# Side-chain replacements in a minibinder for a ribosomal subunit interface protein

The target is a ribosomal subunit interface protein from Bacteria division TA06, possibly a single domain of it. The site is largely helical, with adjoining loops, and mixes aromatic and acidic side chains.

Target sequence: MKINITARHFDLTSALKEYIEETLTKLERFSNHLIEAHVILEKEGYRHIAEMVLHVNRSTLMAKEESDDMYMAADRAAEKLEKQIKRYEERLKDERHRAGSRNKETQGRR

Starting binder, 85 residues: SEAERLADRFAREGKTAEDLERFAEEMRELVARERGPSREFRRHVYVFYKLFKSRASKSGEDKEKLERIAEEMGEEFKDVLREMQ

Backbone model:
Amino acid sequence: MKINITARHFDLTSALKEYIEETLTKLERFSNHLIEAHVILEKEGYRHIAEMVLHVNRSTLMAKEESDDMYMAADRAAEKLEKQIKRYEERLKDERHRAGSRNKETQGRR
Amino acid sequence: SEAERLADRFAREGKTAEDLERFAEEMRELVARERGPSREFRRHVYVFYKLFKSRASKSGEDKEKLERIAEEMGEEFKDVLREMQ
Repeated sequence: MKINITARHFDLTSALKEYIEETLTKLERFSNHLIEAHVILEKEGYRHIAEMVLHVNRSTLMAKEESDDMYMAADRAAEKLEKQIKRYEERLKDERHRAGSRNKETQGRR
Repeated sequence: SEAERLADRFAREGKTAEDLERFAEEMRELVARERGPSREFRRHVYVFYKLFKSRASKSGEDKEKLERIAEEMGEEFKDVLREMQ
């Protein structure tokens, strides 16, 4: 999966960059369909905002979280993506199962 | 904080197995001498620990050695890291 990180109005440290990359890379354990993540980090006073847009095969998943700690904002956003990835994979599994069942019914009638 | 600066230096400069060993020693010494670590200090010890484990797992022939060092740090940092989970 390709990861692009943009920091707005602050300098992205190497530690924060790598922390986010590692966090998002671990999401690949839940899906082989992850293509690219765009991360936008913003600091507005004491508010730290992490927005993550994740492109998967047929869909786009998004999470936006804020905290007084950028690492926590990023963690919360990634946790929301994880739940969405799991739901996406469950939908694909259900679609394959229903398609497989429909094919078996059709084959049996022919 | 000193932990933040050390974590960032590690992220930028911690490339070889020797580097990882040296940075691990530096963070161990920092944690050992810190009195009343702040939430910010604990955050960056946690960040360092997570990045170290990640790089250790990718270190090829030095993997086992560096992962053992990470386990030792996890035990030594247990109280500091407890509040970050």

All structures and changes in binding here are computed, not measured. Each variant is built on and compared with the template, the best design so far. Replacements are always in the binder.

## p.Ala11Arg/p.Leu51Val

Problem: What follows from changing helices 1 and 3 together?

Solution: Predicted binding is much weaker, with no reliable placement of the binder. In the template, Ala11 rests against target Ser14 and Ala15, and Leu51 against target Ala15 and Glu18. Arginine may crowd this patch, or valine may fall short of it.

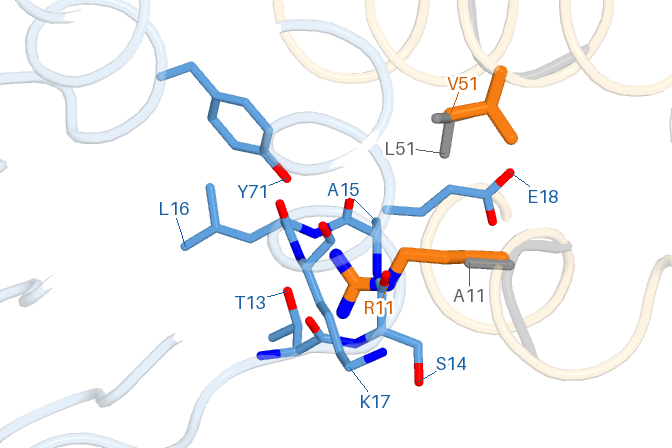
The p.Ala11Arg/p.Leu51Val variant is overlaid on the template's pose near target Ser14, Ala15 and Glu18, with old side chains gray, new ones orange and target residues blue. Here and below, any dashes link polar atoms that lie close in one sampled model; some don't hold up in repeat predictions, and the text doesn't count them.

## p.Ser54Lys

Problem: How does a positive charge fare here in helix 3?

Solution: The predicted effect is strongly negative. Ser54 hydrogen-bonds to target Glu22. Lys54 forms a salt bridge with that glutamate, but binder Lys58 loses its own, suggesting that the lysines compete.

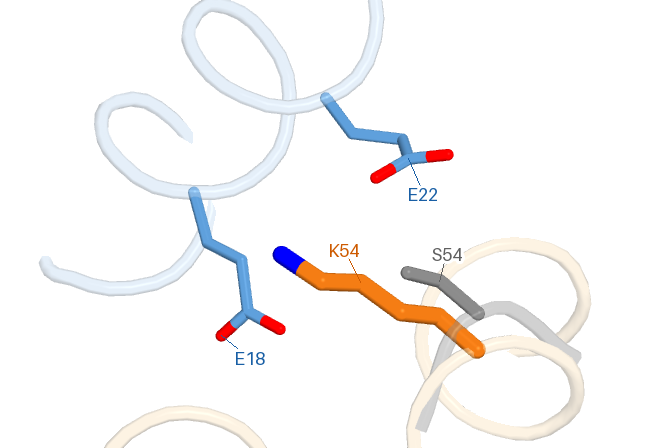
The p.Ser54Lys replacement is shown with target Glu18 and Glu22.

## p.Gly36Glu

Problem: Does an acidic residue in this loop matter?

Solution: Predicted binding is essentially unchanged, and the template stays. Neither residue makes lasting contact with the target. Binder His44 newly touches target Tyr71, without evident benefit.

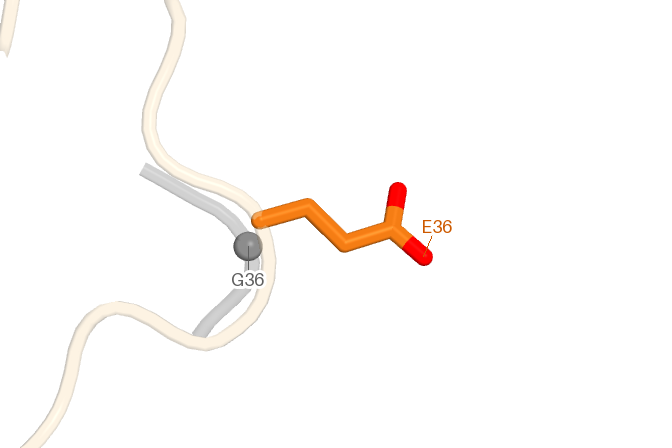
The p.Gly36Glu replacement has no target residue near enough to draw.

## p.Arg43His

Problem: What happens with histidine at this helix 3 position?

Solution: The variant is a far poorer predicted binder, and its position is uncertain. Arg43 pairs with target Asp69 and lies against target Tyr71. Shorter and mostly neutral, histidine probably cannot sustain that salt bridge.

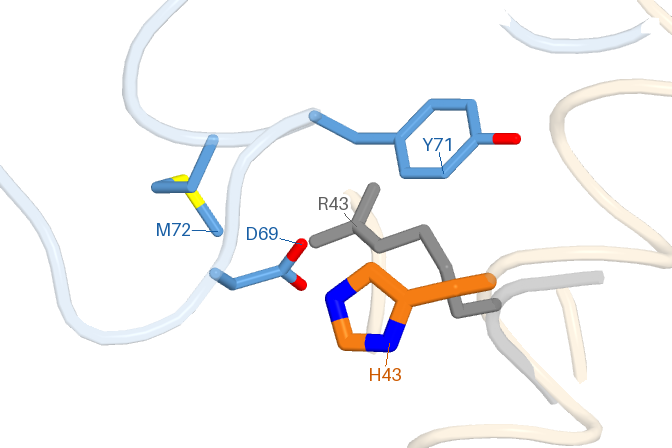
The p.Arg43His replacement appears beside target Asp69, Tyr71 and Met72.

## p.Asp8Trp

Problem: How does a large aromatic ring in helix 1 affect binding?

Solution: Predicted binding is sharply reduced, and no dependable complex emerges. Asp8 hydrogen-bonds to the backbone of target Ser14 and Ala15, at the start of a helix. A carboxylate suits the free amide groups in such places, whereas tryptophan offers bulk and no comparable acceptor.

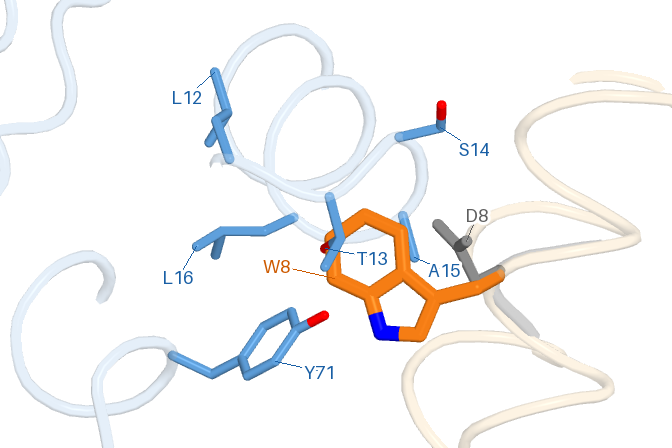
The p.Asp8Trp variant is overlaid on the template's pose near target Thr13, Ser14 and Ala15.

## p.Ser54Ala/p.Phe77Leu

Problem: What do smaller side chains in helices 3 and 4 do?

Solution: Predicted binding is improved, and this variant becomes the template. Ala54 gives up serine's hydrogen bond but still touches target Glu22, while binder His44 meets target Tyr71. Position 77 has no stable target contact with either residue. Alanine may steady the helix, though neither replacement can be credited alone.

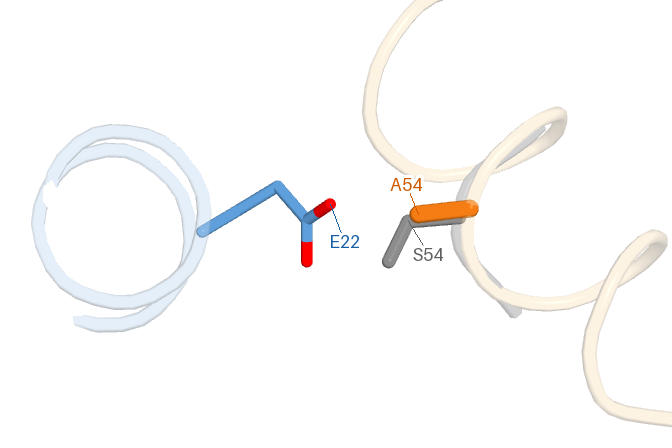
The p.Ser54Ala replacement is shown with target Glu22.

## p.Val47Ser

Problem: What is the effect of a hydroxyl here in helix 3?

Solution: Predicted binding is far weaker, and the binding mode becomes unclear. Val47 nestles against target Tyr19 and Tyr71. Small, polar serine presumably covers those rings poorly.

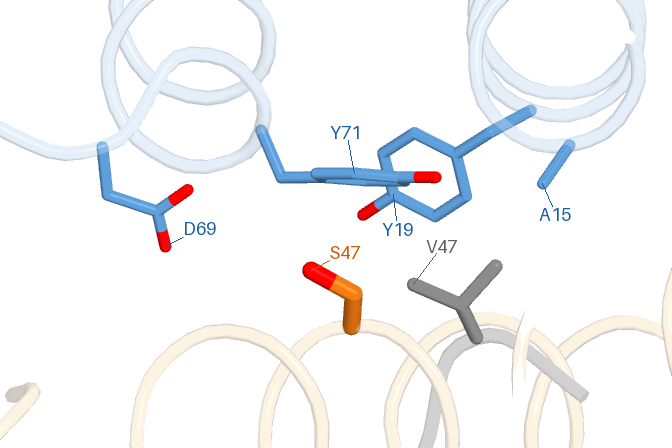
The p.Val47Ser replacement appears with target Ala15, Tyr19 and Tyr71.

## p.Arg5Glu/p.Gly14Ala

Problem: How does a charge reversal in helix 1 fare alongside a loop alanine?

Solution: The predicted effect is positive, and both replacements enter the template. Neither position holds a target contact before or after, although binder Leu51 now also reaches target Tyr19. The benefit may be indirect, and the contacts do not reveal which replacement supplies it.

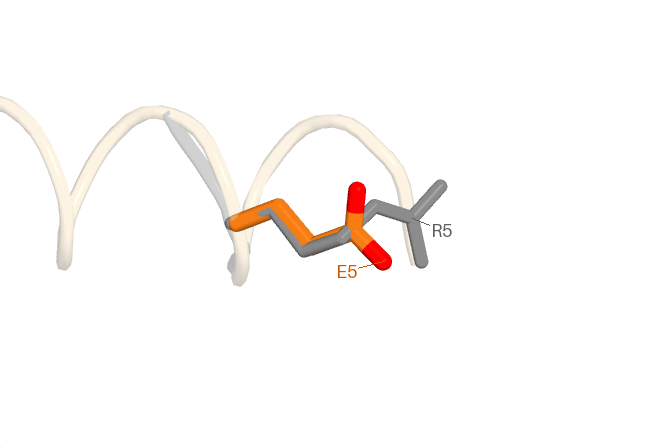
The p.Arg5Glu replacement lies too far from the target for any of its residues to be drawn.

## p.Arg43Glu

Problem: What does reversing this charge in helix 3 do?

Solution: Predicted binding is greatly reduced. Glu43 still touches target Tyr71, but arginine's salt bridge to target Asp69 gives way to like charges close together. Taken with the histidine variant, this suggests a need for a long, positive side chain.

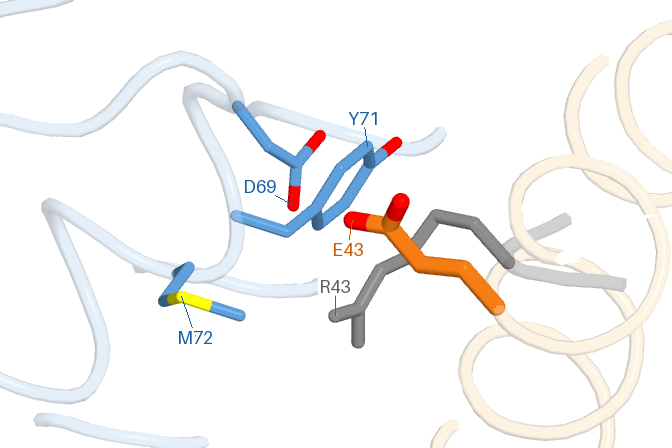
The p.Arg43Glu replacement is drawn with target Asp69, Tyr71 and Met72.

## p.Ala11Pro

Problem: What happens when proline enters helix 1?

Solution: This variant is a poorer predicted binder. Ala11 touches target Ser14 and Ala15, while Pro11 keeps the former and exchanges the latter for target Glu18. Proline lacks a backbone amide hydrogen and may distort the helix.

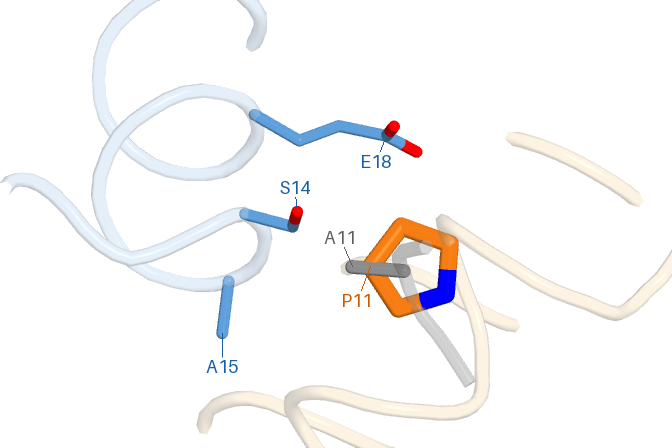
The p.Ala11Pro replacement appears beside target Ser14, Ala15 and Glu18.

## p.Arg55Lys/p.Arg82Glu

Problem: What follows from exchanging arginines in helices 3 and 4?

Solution: Predicted binding is weaker. Lys55 retains arginine's salt bridge to target Glu18, and position 82 has no lasting target contact either way. The contacts leave the decline unexplained, and either replacement could be responsible.

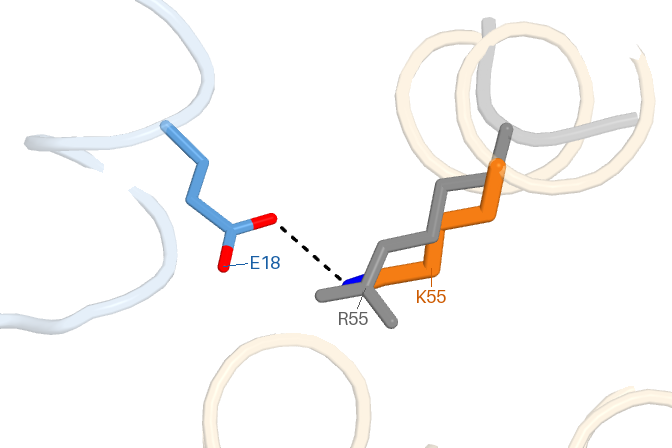
The p.Arg55Lys replacement is shown with target Glu18.

## p.Tyr46Glu/p.Val47Phe

Problem: How do an acid and an aromatic ring fare as neighbours in helix 3?

Solution: The predicted effect is heavily negative, leaving no trustworthy placement. In the template, Tyr46 only grazes target Tyr19, while Val47 fits against target Tyr19 and Tyr71. Phenylalanine may overfill that space, though the new charge could also contribute.

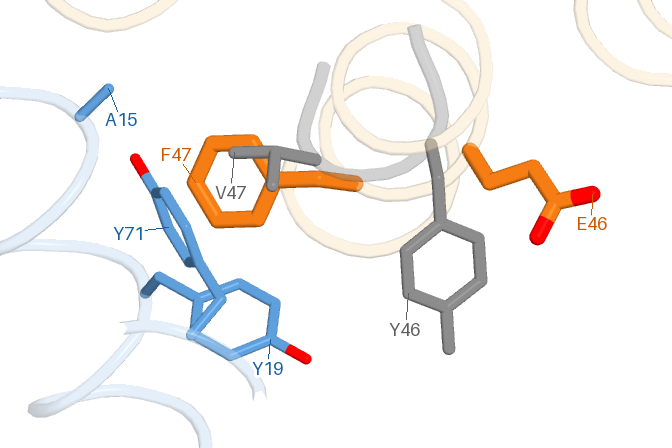
The p.Tyr46Glu/p.Val47Phe variant is overlaid on the template's pose near target Tyr19 and Tyr71.

## p.Val47Ile/p.Leu51Val

Problem: What does lengthening one helix 3 side chain and shortening another do?

Solution: Predicted binding is much weaker, and the arrangement is unresolved. The template's Val47 and Leu51 share target Tyr19, with Leu51 also covering target Ala15 and Glu18. Both replacements remain hydrophobic, so shape probably matters, at one position or both.

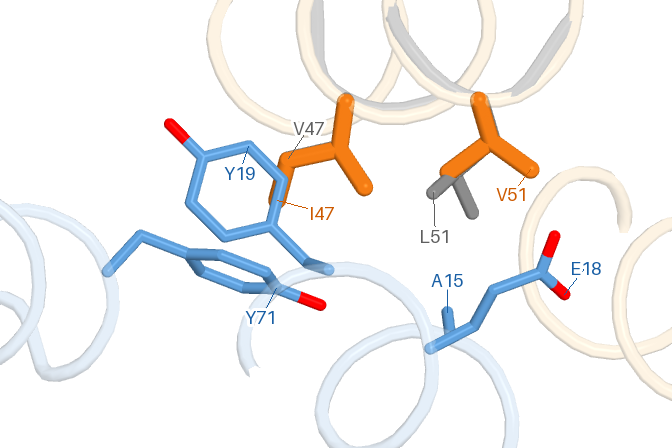
The p.Val47Ile/p.Leu51Val variant is overlaid on the template's pose by target Ala15, Glu18, Tyr19 and Tyr71.

## p.Lys50Tyr

Problem: What does tyrosine do at this helix 3 position?

Solution: Predicted binding is stronger, making this the new template. Lys50 touches target Tyr19 but sits near the like charge of target Lys26. Tyr50 lies against target Tyr19 and Glu22 and hydrogen-bonds to target Thr23. The gain plausibly combines broader packing, the new bond and relief from repulsion.

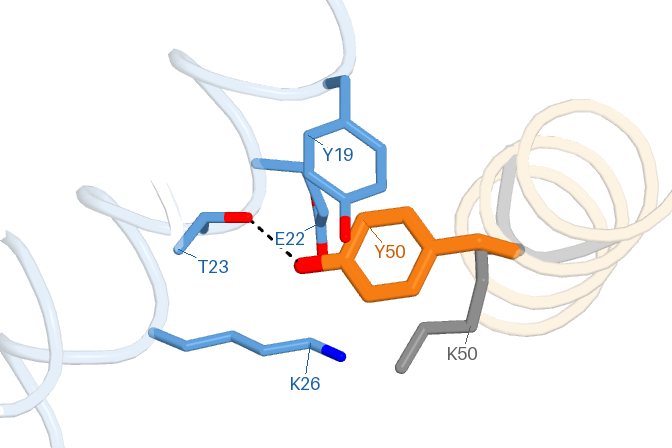
The p.Lys50Tyr replacement appears with target Tyr19, Glu22, Thr23 and Lys26.

## p.Leu51Met/p.Gln85His

Problem: How does methionine in helix 3 fare with a terminal histidine?

Solution: Predicted binding is severely reduced, and the binder cannot be placed with assurance. The template's Leu51 meets target Ala15, Glu18 and Tyr19, whereas Gln85 has no stable target contact. A poorer fit of flexible, unbranched methionine is the likelier cause, though it is not tested alone.

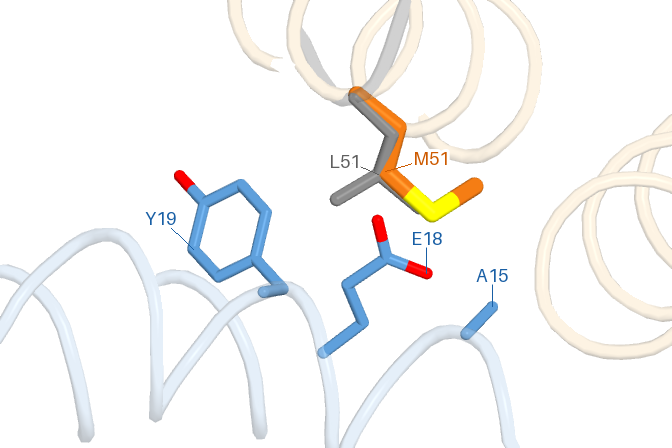
The p.Leu51Met replacement is overlaid on the template's pose near target Ala15, Glu18 and Tyr19.

## p.Val47Leu/p.Tyr50Phe

Problem: What comes of these conservative replacements in helix 3?

Solution: The result is a much poorer predicted binder with an uncertain orientation. Phenylalanine lacks the hydroxyl for Tyr50's hydrogen bond to target Thr23, and leucine may crowd Val47's place against target Tyr19 and Tyr71. Their effects cannot be separated.

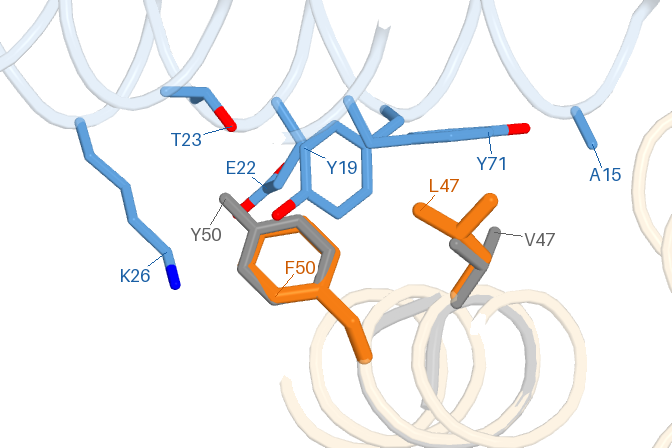
The p.Val47Leu/p.Tyr50Phe variant is overlaid on the template's pose by target Tyr19, Thr23 and Tyr71.

## p.Val47Ile/p.Arg55His

Problem: How do isoleucine and histidine fare together in helix 3?

Solution: Predicted binding is far weaker. Ile47 still touches target Tyr19 and Tyr71, while His55 trades arginine's salt bridge with target Glu18 for a hydrogen bond and close contact. Binder Arg39 also loses its salt bridge to target Asp68, and binder Leu51 leaves target Tyr19. Either replacement may shift the helix.

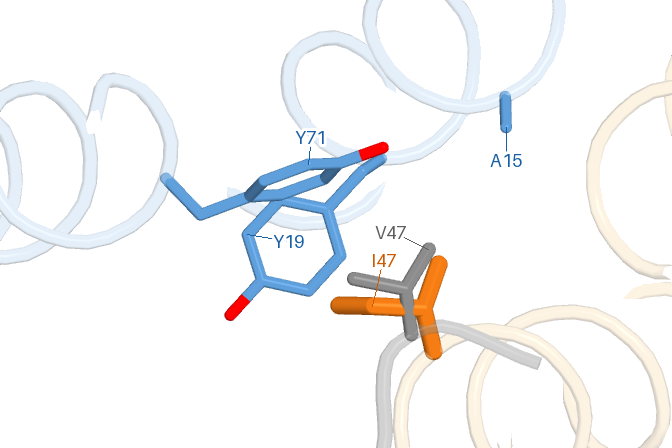
The p.Val47Ile replacement is shown with target Ala15, Tyr19 and Tyr71.

## The final design and what the target favors

The best design carries p.Arg5Glu/p.Gly14Ala/p.Lys50Tyr/p.Ser54Ala/p.Phe77Leu. It is a far better predicted binder than the starting design, and its interface is modelled with confidence.

Final sequence: SEAEELADRFAREAKTAEDLERFAEEMRELVARERGPSREFRRHVYVFYYLFKARASKSGEDKEKLERIAEEMGEELKDVLREMQ

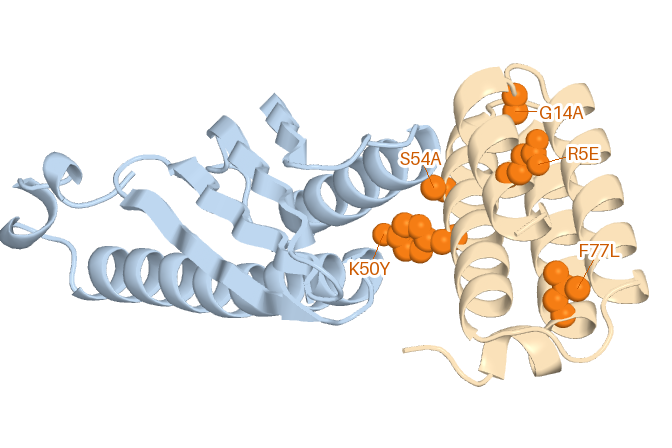
The final complex shows the target in pale blue, the binder in pale orange and side chains that differ from the start as orange spheres.

The predictions favor a closely fitted patch on binder helix 3: Val47 against target Tyr19 and Tyr71, Leu51 over target Ala15, Glu18 and Tyr19, and Tyr50 reaching target Thr23. Every variant altering position 47 or 51 has much weaker predicted binding, although only serine at 47 is tested alone.

Around this patch, they favor long, positive side chains, with binder Arg39, Arg43, Arg55 and Lys58 pairing with target Asp68, Asp69, Glu18 and Glu22, respectively. In helix 1, they favor Asp8 for backbone hydrogen bonds and compact Ala11, both facing target Ser14 and Ala15.

They argue against tryptophan at binder position 8, proline at 11, histidine or glutamate at 43, and lysine at 50, near target Lys26. Position 54 appears best kept small, leaving target Glu22 available to binder Lys58.